# Designing a nanobody against the ribonuclease P protein component

Target, the ribonuclease P protein component from Alphaproteobacteria: MKASMKTRKDFLAAARAEKWVGPVMLVQQRDREDANPKVRVGFTASKKVGNAVARNRAKRRLRALSAELLEGSAQPGCDYVWIAKRGTVKAPYWKLRRDGTRALQHLTKACRADKLPAGSTA

Starting nanobody, numbered sequentially along the chain: EVQLQASGGGLVQAGGSLRLSCAASRSDSSLHVMGWYRQAPGKQRELVASISRRGTGFYPDSVKGRFAISRDNAENTVYLQMNSLKPEDTAVYYCNTGNLRGRGFWGQGTQVTVSS

Predicted starting complex, target first:
Amino acid sequence: MKASMKTRKDFLAAARAEKWVGPVMLVQQRDREDANPKVRVGFTASKKVGNAVARNRAKRRLRALSAELLEGSAQPGCDYVWIAKRGTVKAPYWKLRRDGTRALQHLTKACRADKLPAGSTA
Amino acid sequence: EVQLQASGGGLVQAGGSLRLSCAASRSDSSLHVMGWYRQAPGKQRELVASISRRGTGFYPDSVKGRFAISRDNAENTVYLQMNSLKPEDTAVYYCNTGNLRGRGFWGQGTQVTVSS
């Protein structure tokens, strides 16, 4: 179950969390630690990507990619921010898919590698 | 692939209590968010409680105050204590690690039936 991220505070928190940087995008993943299994997604494109038309195209392409990839790869309770780069606008879609797949594989490994404190019980 | 075994269901009168258990296989070491879901006939599956790896619980309003989720990390088990049960709680209850990779993660579930 996926929802849109809405607040600046949540985007700032994601910016301080785990990330993967690739040639045509950057992806951030934040474990909210709030027990809510909802997955939330956000999309950003700065002025470095281009004008408003370019930024909107980049975000539209990242939304399509996110919908395709998170179905099987999203970690519950996490926020994902998909960040456009200049290449997001015009790169062939297979490059976006390759970067996105690599990002999610990396971020899932990082999440699963987190250790529970010794002797923890809920 | 993780296996989840839910148990503890049964028939109970309204106002009664049940305790469900969910044992997870040892193949999924993350166990970040574990949750209980339920599905009544003709309805969509819905979350009823979830718990973080550190023990924080999350409850939708429909069960808040009546249900309590807990976990035992040493036993890889999550429990759902259901109190003040209502006929509306009648459903098949499933546990899940939140990694929704297909129907295999849901298992068979356990039937809870609350009679009026």

Every structure here is computed, and every statement about binding is a prediction drawn from those structures rather than a measurement.

## The CDR2 loop

Trial 1 introduces G55A and F58A into the binder's CDR2, and the pair is predicted to weaken binding. One mutation restricts a flexible glycine and the other removes an aromatic ring. Neither the starting design nor the variant docks reliably, so contacts cannot explain the loss. The starting design remains the parent, the best design so far, on which each trial builds.

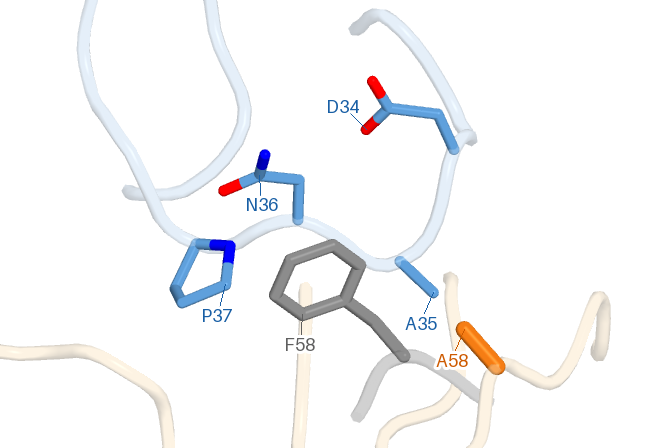
F58A near target D34, A35, N36 and P37, with the old side chain in gray, the new one in orange and target residues in blue. Throughout, dashed lines are the polar contacts of just the one model drawn; the discussion ignores those that don't recur across predictions.

In trial 2, G57T and F58Y leave predicted binding about the same. Threonine adds a branched side chain to CDR2, while tyrosine keeps the ring and adds a hydroxyl. The binder's placement stays uncertain, and neither mutation is kept.

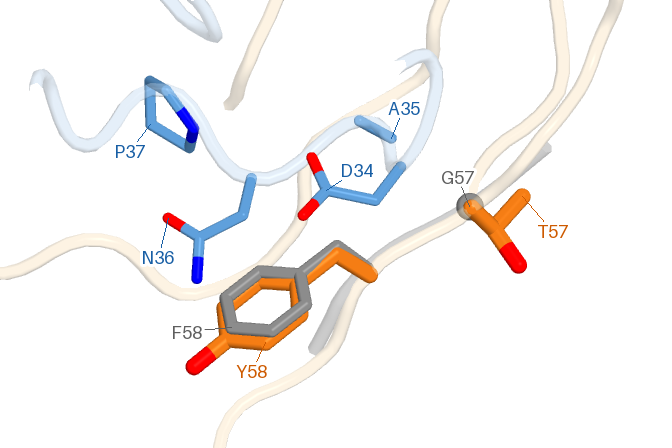
G57T and F58Y near target D34, A35, N36 and P37.

Trial 3 pairs I51L with R54S and is predicted to weaken binding. It reshapes one hydrophobic CDR2 side chain and removes a positive charge from another position. There is still no dependable model of the complex to interpret, and the parent stands.

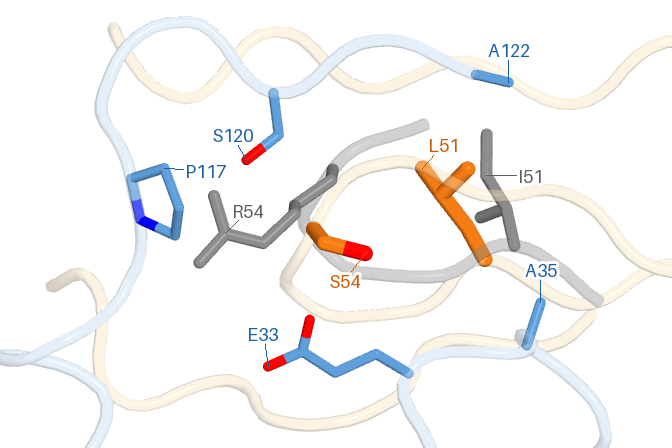
I51L and R54S with target E33, A35 and P117.

Trial 4 tests R54S alone, with no appreciable change in predicted binding. The docking remains unresolved and the mutation is dropped. The comparison does suggest that the previous loss came from I51L, alone or in combination with R54S.

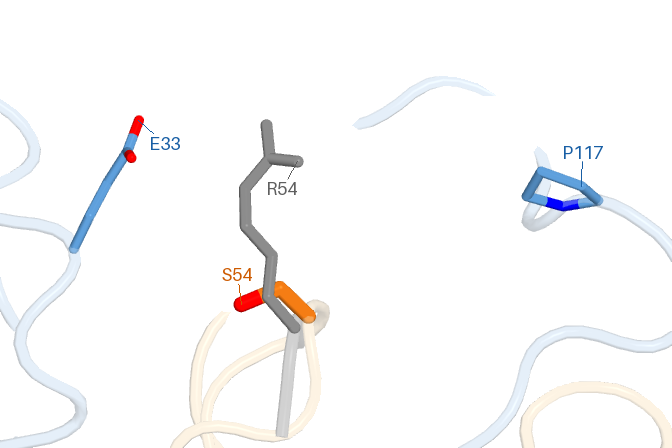
R54S with target E33 and P117.

Trial 5 combines R53K and G55A with R101Y in CDR3, and predicted binding holds level. This variant does have interpretable contacts. Binder Y101 rests against target K2, V39, L70, E71 and A74, binder K53 grazes target D31, C111, L116 and P117, and A55 finds no consistent partner. These contacts bring no overall gain, so the parent is unchanged.

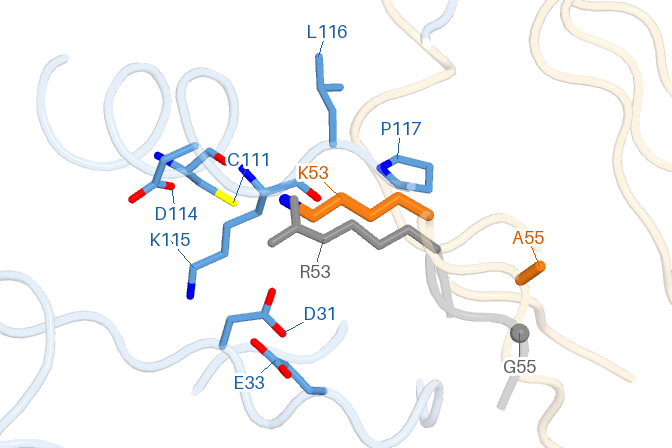
R53K and G55A with target D31, C111, L116 and P117.

## CDR1 and CDR2 at the target loop around A35

Trial 6 makes the single CDR1 mutation V33I, which is predicted to strengthen binding. Where the parent had no reliable placement, binder I33 now sits against target A35, P37 and P76. Alanine and proline offer nonpolar surfaces, and the extra carbon of isoleucine plausibly reaches them better than valine does. This variant becomes the parent.

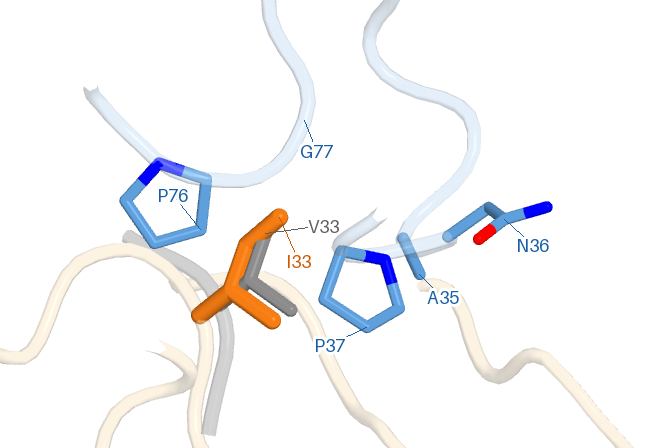
V33I beside target A35, P37 and P76.

In trial 7, I33F, S52L and R101S together make little difference to predicted binding. Binder F33 keeps the isoleucine's partners and adds target N36, while L52 extends the serine's contact with target A35 to E33. Binder S101 loses the arginine's contact with target G72.

The binder also shifts: its R54 gains a hydrogen bond to the backbone of target E33, but its S29 leaves target R112 and its T56 leaves target A35. Gains and losses may cancel, and nothing is carried forward.

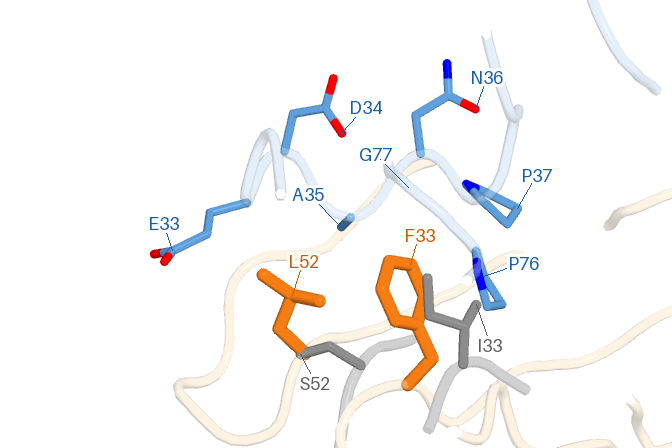
I33F and S52L with target E33, A35, N36, P37 and P76.

Trial 8 brings S50N and R54K into CDR2 and is predicted to weaken binding sharply. In the parent, binder S50 hydrogen-bonds to the backbone of target A35, and binder R54 forms a salt bridge with target E33. The variant can no longer be placed with confidence. Asparagine may be too long for the serine's bond, and lysine keeps the charge but lacks arginine's broad hydrogen-bonding group. Either could be responsible, and both are discarded.

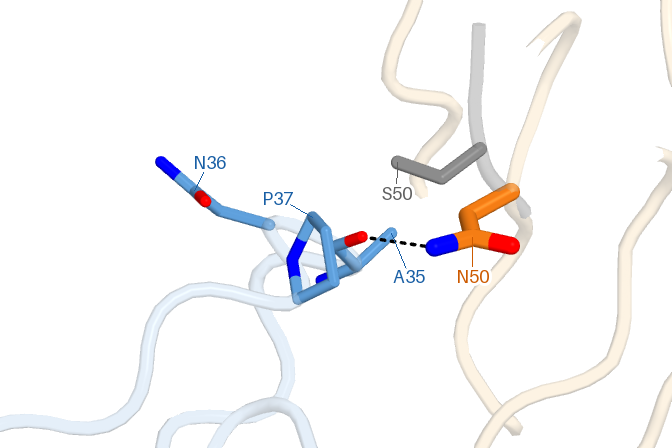
S50N beside target A35, N36 and P37.

With S52M in CDR2 and G102A in CDR3, trial 9 is predicted to strengthen binding. Binder S52 met only target A35, whereas the longer, flexible methionine also lies along target E33. Position 102 has no lasting contact before or after. The binder shifts, bringing its S29 and H32 against target K115 and easing its I33 away from target A35.

Leucine at position 52 reached the same residues in trial 7 without a net gain, so that contact alone may not explain the result. Both mutations enter the parent.

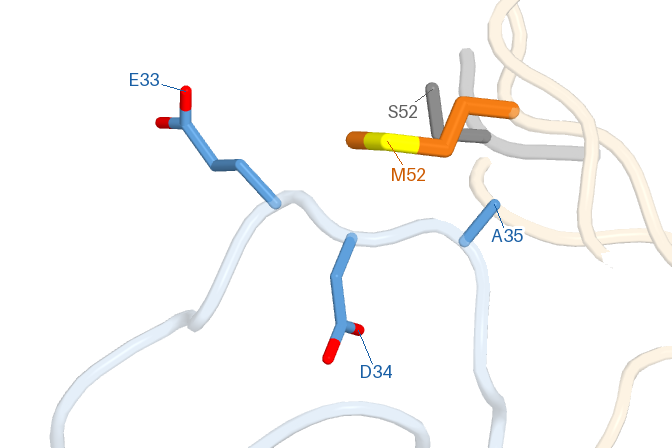
S52M beside target E33, D34 and A35.

## CDR1 and CDR3 near target K115, M1 and E71

Trial 10 combines D28I in CDR1 with L100Y in CDR3, and the prediction is weaker binding. Binder D28 had brushed target P117 and binder L100 had rested on target M1, but neither replacement holds a contact. In the shifted complex, binder H32 gains a hydrogen bond to target D31 but loses target K115, and binder S29 loses both R112 and K115. Release from this target helix may account for the loss. The parent stays.

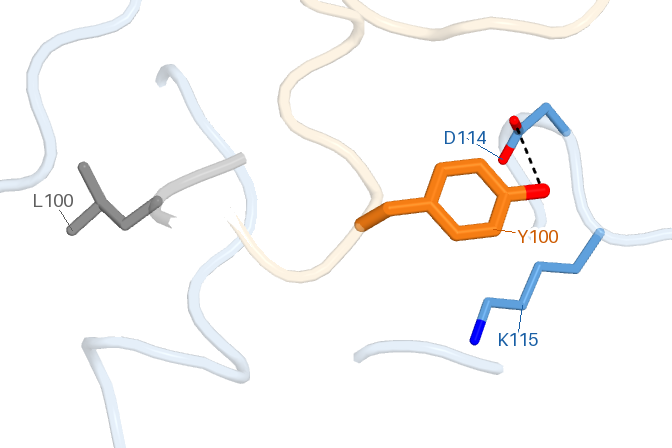
L100Y with target D114 and K115, the old binder laid onto the new pose.

Trial 11 reverses a CDR3 charge with R101D, which is predicted to weaken binding. Binder R101 has no stable contact in this parent, but the aspartate lands close to target E71, and repulsion between the two acids is a likely cause. The binder moves, losing the contacts of its S29 and H32 with target K115 and of its R53 with target P117. It gains a hydrogen bond from H32 to target D31 and a contact from I33 to target A35, evidently too little to compensate. Arginine is retained.

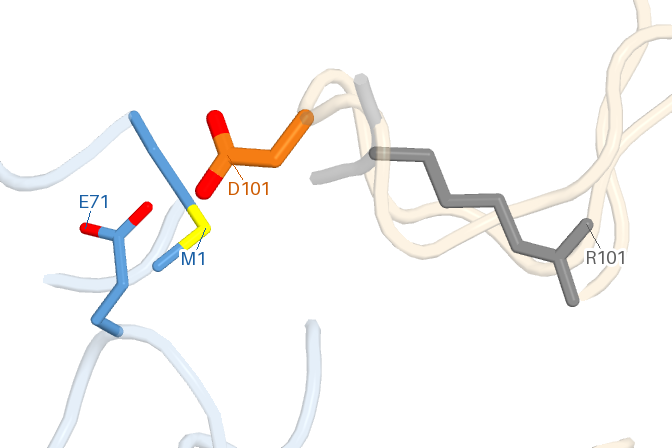
R101D with target M1 and E71, the old binder laid onto the new pose.

In trial 12, S50G in CDR2 and G98Y in CDR3 are predicted to weaken binding greatly. Glycine has no hydroxyl, so the hydrogen bond from binder position 50 to the backbone of target A35 gives way to a faint contact. Binder Y98 presses on target P76, which the glycine only skimmed along with P37.

The binder shifts so that its A102 meets target Q75, while its S29 leaves target R112 and K115 and its T56 leaves target A35. The lost bond and the added bulk could both matter, and neither mutation is kept.

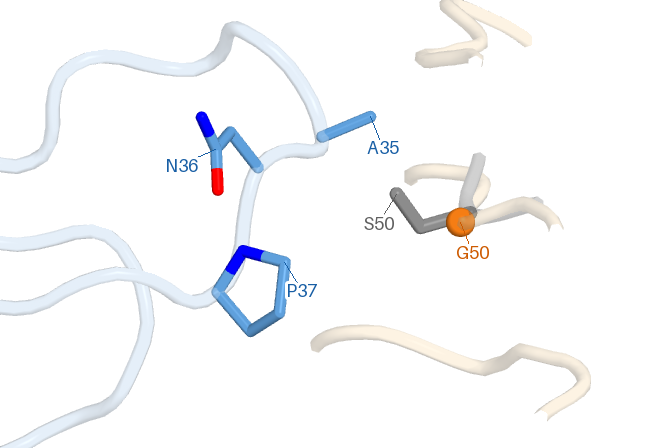
S50G beside target A35, N36 and P37.

Trial 13 changes all three CDRs with H32Y, G57T and L100Y, and is predicted to strengthen binding. Binder Y32 keeps the histidine's contact with target K115 and adds a hydrogen bond to target D31. Tyrosine suits this spot because its ring can lie along a lysine while its hydroxyl reaches a carboxylate. Binder R53 also gains a hydrogen bond to the backbone of target K115.

Binder T57 only grazes target D34 and A35, much as the glycine grazed A35, and Y100 touches target M1 more lightly than leucine did. The contacts point toward H32Y, though no variant isolates it. All three mutations pass into the parent.

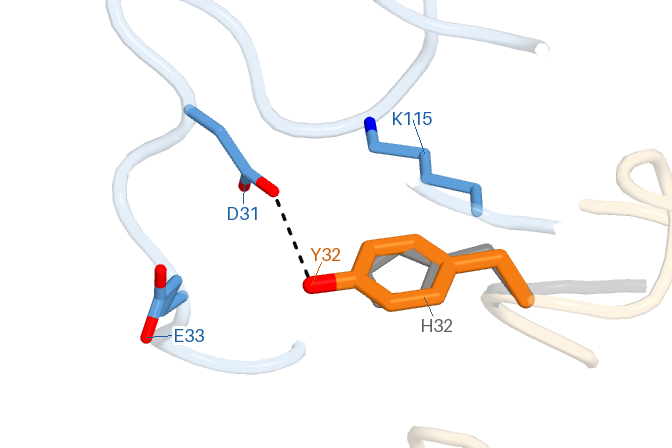
H32Y with target D31, E33 and K115.

## The target surface around D31, A35 and P76

Trial 14, with M52N in CDR2 and N99D in CDR3, is predicted to weaken binding. The shorter, polar N52 still meets target A35 but loses the methionine's contact with target E33. Binder position 99, previously at the fringe of target A74 and P76, now brushes only P76. As the binder shifts, its T56 gains target D34, but its S29 loses target K115 and L116, and its Y32 loses the bond to target D31. Methionine may help hold the wider arrangement in place, and the parent is kept.

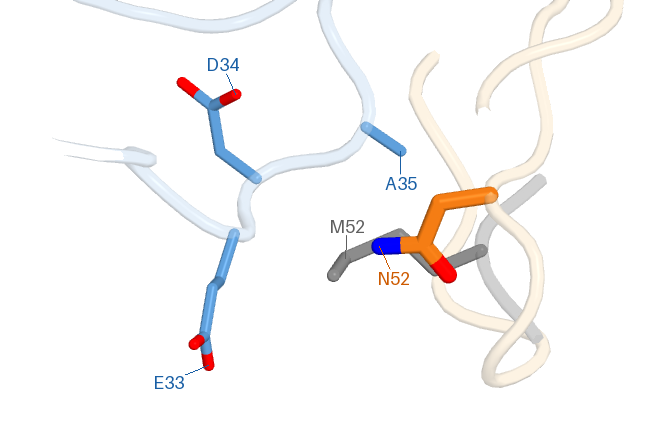
M52N beside target E33, D34 and A35.

Weaker binding is also predicted in trial 15, which combines Y32A, F58Y and R101D. Binder A32 still touches target K115 but cannot hydrogen-bond to target D31. In this parent, binder R101 forms a salt bridge with target E71, which aspartate replaces with a marginal contact. Binder position 58 lies against target A35 and N36 with either ring. The lost polar interactions are the likelier causes, consistent with R101D alone in trial 11, and the variant is set aside.

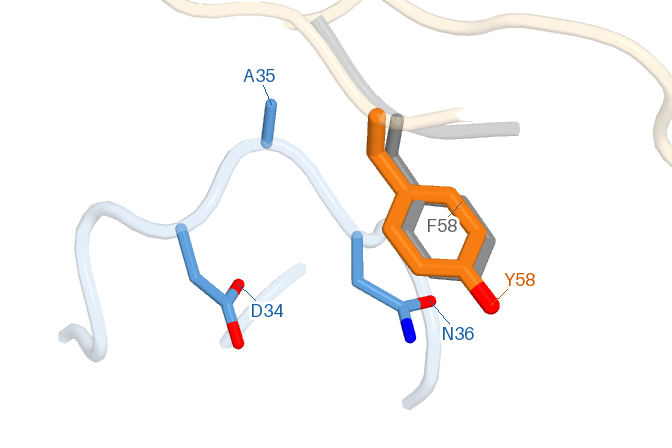
F58Y beside target D34, A35 and N36.

Trial 16 pairs I33L in CDR1 with N99D in CDR3, and the mutations are predicted to strengthen binding. In the parent, binder I33 now only skims target A35, P37, P76 and G77. Leucine, which branches farther from the backbone, settles firmly against A35, P37 and P76. Binder position 99 keeps its light contact with target A74 and P76. A better fit at position 33 is the natural inference, although N99D may contribute, and both are carried forward.

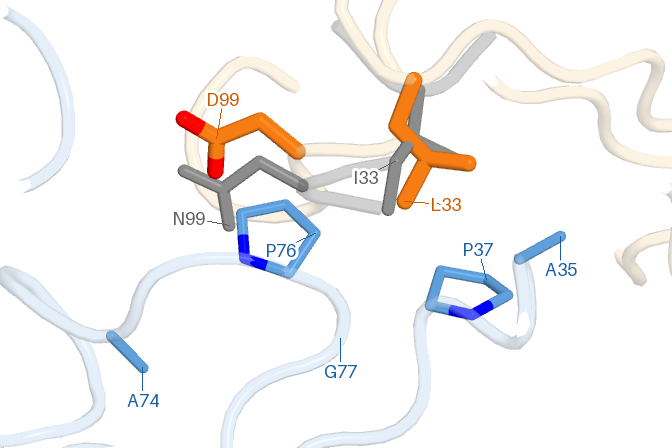
I33L and N99D with target A35, P37, A74 and P76.

Trial 17 introduces Y32W, S50Y and R101K, and a large weakening of binding is predicted. In the parent, binder Y32 bonds to target D31 and lies against K115, S50 bonds to the backbone of target A35, and R101 rests on target E71. The variant has no trustworthy docking. Tryptophan lacks the tyrosine hydroxyl, a ring at position 50 may crowd the target loop, and lysine may fit less well than arginine. Their effects cannot be separated, and the parent stands.

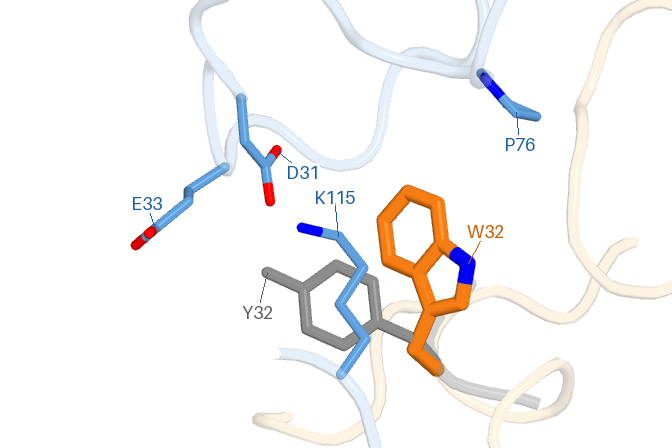
Y32W with target D31, E33, P76 and K115, the variant laid onto the earlier design's pose.

## The interface as a whole

The best design comes from trial 16 and carries H32Y, V33L, S52M, G57T, N99D, L100Y and G102A relative to the start. It is predicted to bind far more strongly than the starting nanobody, with a confidently modelled interface.

Final sequence: EVQLQASGGGLVQAGGSLRLSCAASRSDSSLYLMGWYRQAPGKQRELVASIMRRGTTFYPDSVKGRFAISRDNAENTVYLQMNSLKPEDTAVYYCNTGDYRARGFWGQGTQVTVSS

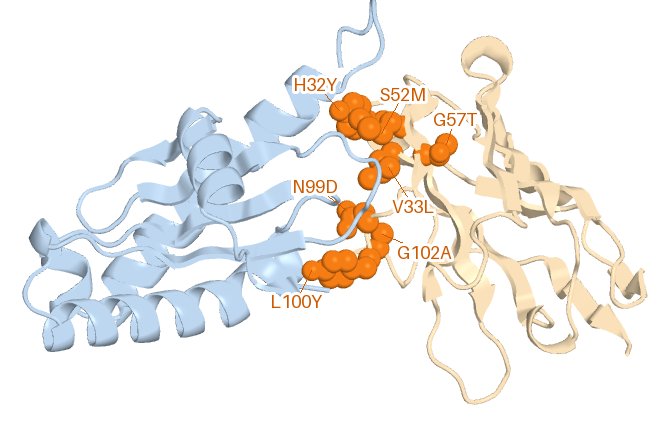
The final complex, with the target in pale blue, the binder in pale orange and side chains that differ from the start as orange spheres.

The predictions favor a binder that grips the target loop from E33 to P37. Binder position 33 suits an aliphatic side chain larger than valine, here leucine, against target A35, P37 and P76. Methionine at binder position 52 spans target E33 and A35, while R54 pairs with target E33. Binder T56, F58 and framework L47 cover more of the loop. Position 50 appears to need a small hydrogen-bonding side chain for the backbone of target A35: every variant replacing that serine is predicted to bind much more weakly, although each also carries other mutations.

The models also favor a hold around target K115. Tyrosine at binder position 32 links it to target D31, binder S29 rests on target R112, K115 and L116, and binder R53 bonds to the K115 backbone and lies against P117. In CDR3, Y100 contacts target M1 and bonds to its backbone, and R101 sits beside target E71.

The predictions argue against an acid at binder position 101 and, less directly, against replacing S50, shortening M52, removing the Y32 hydroxyl or pulling CDR1 away from target K115.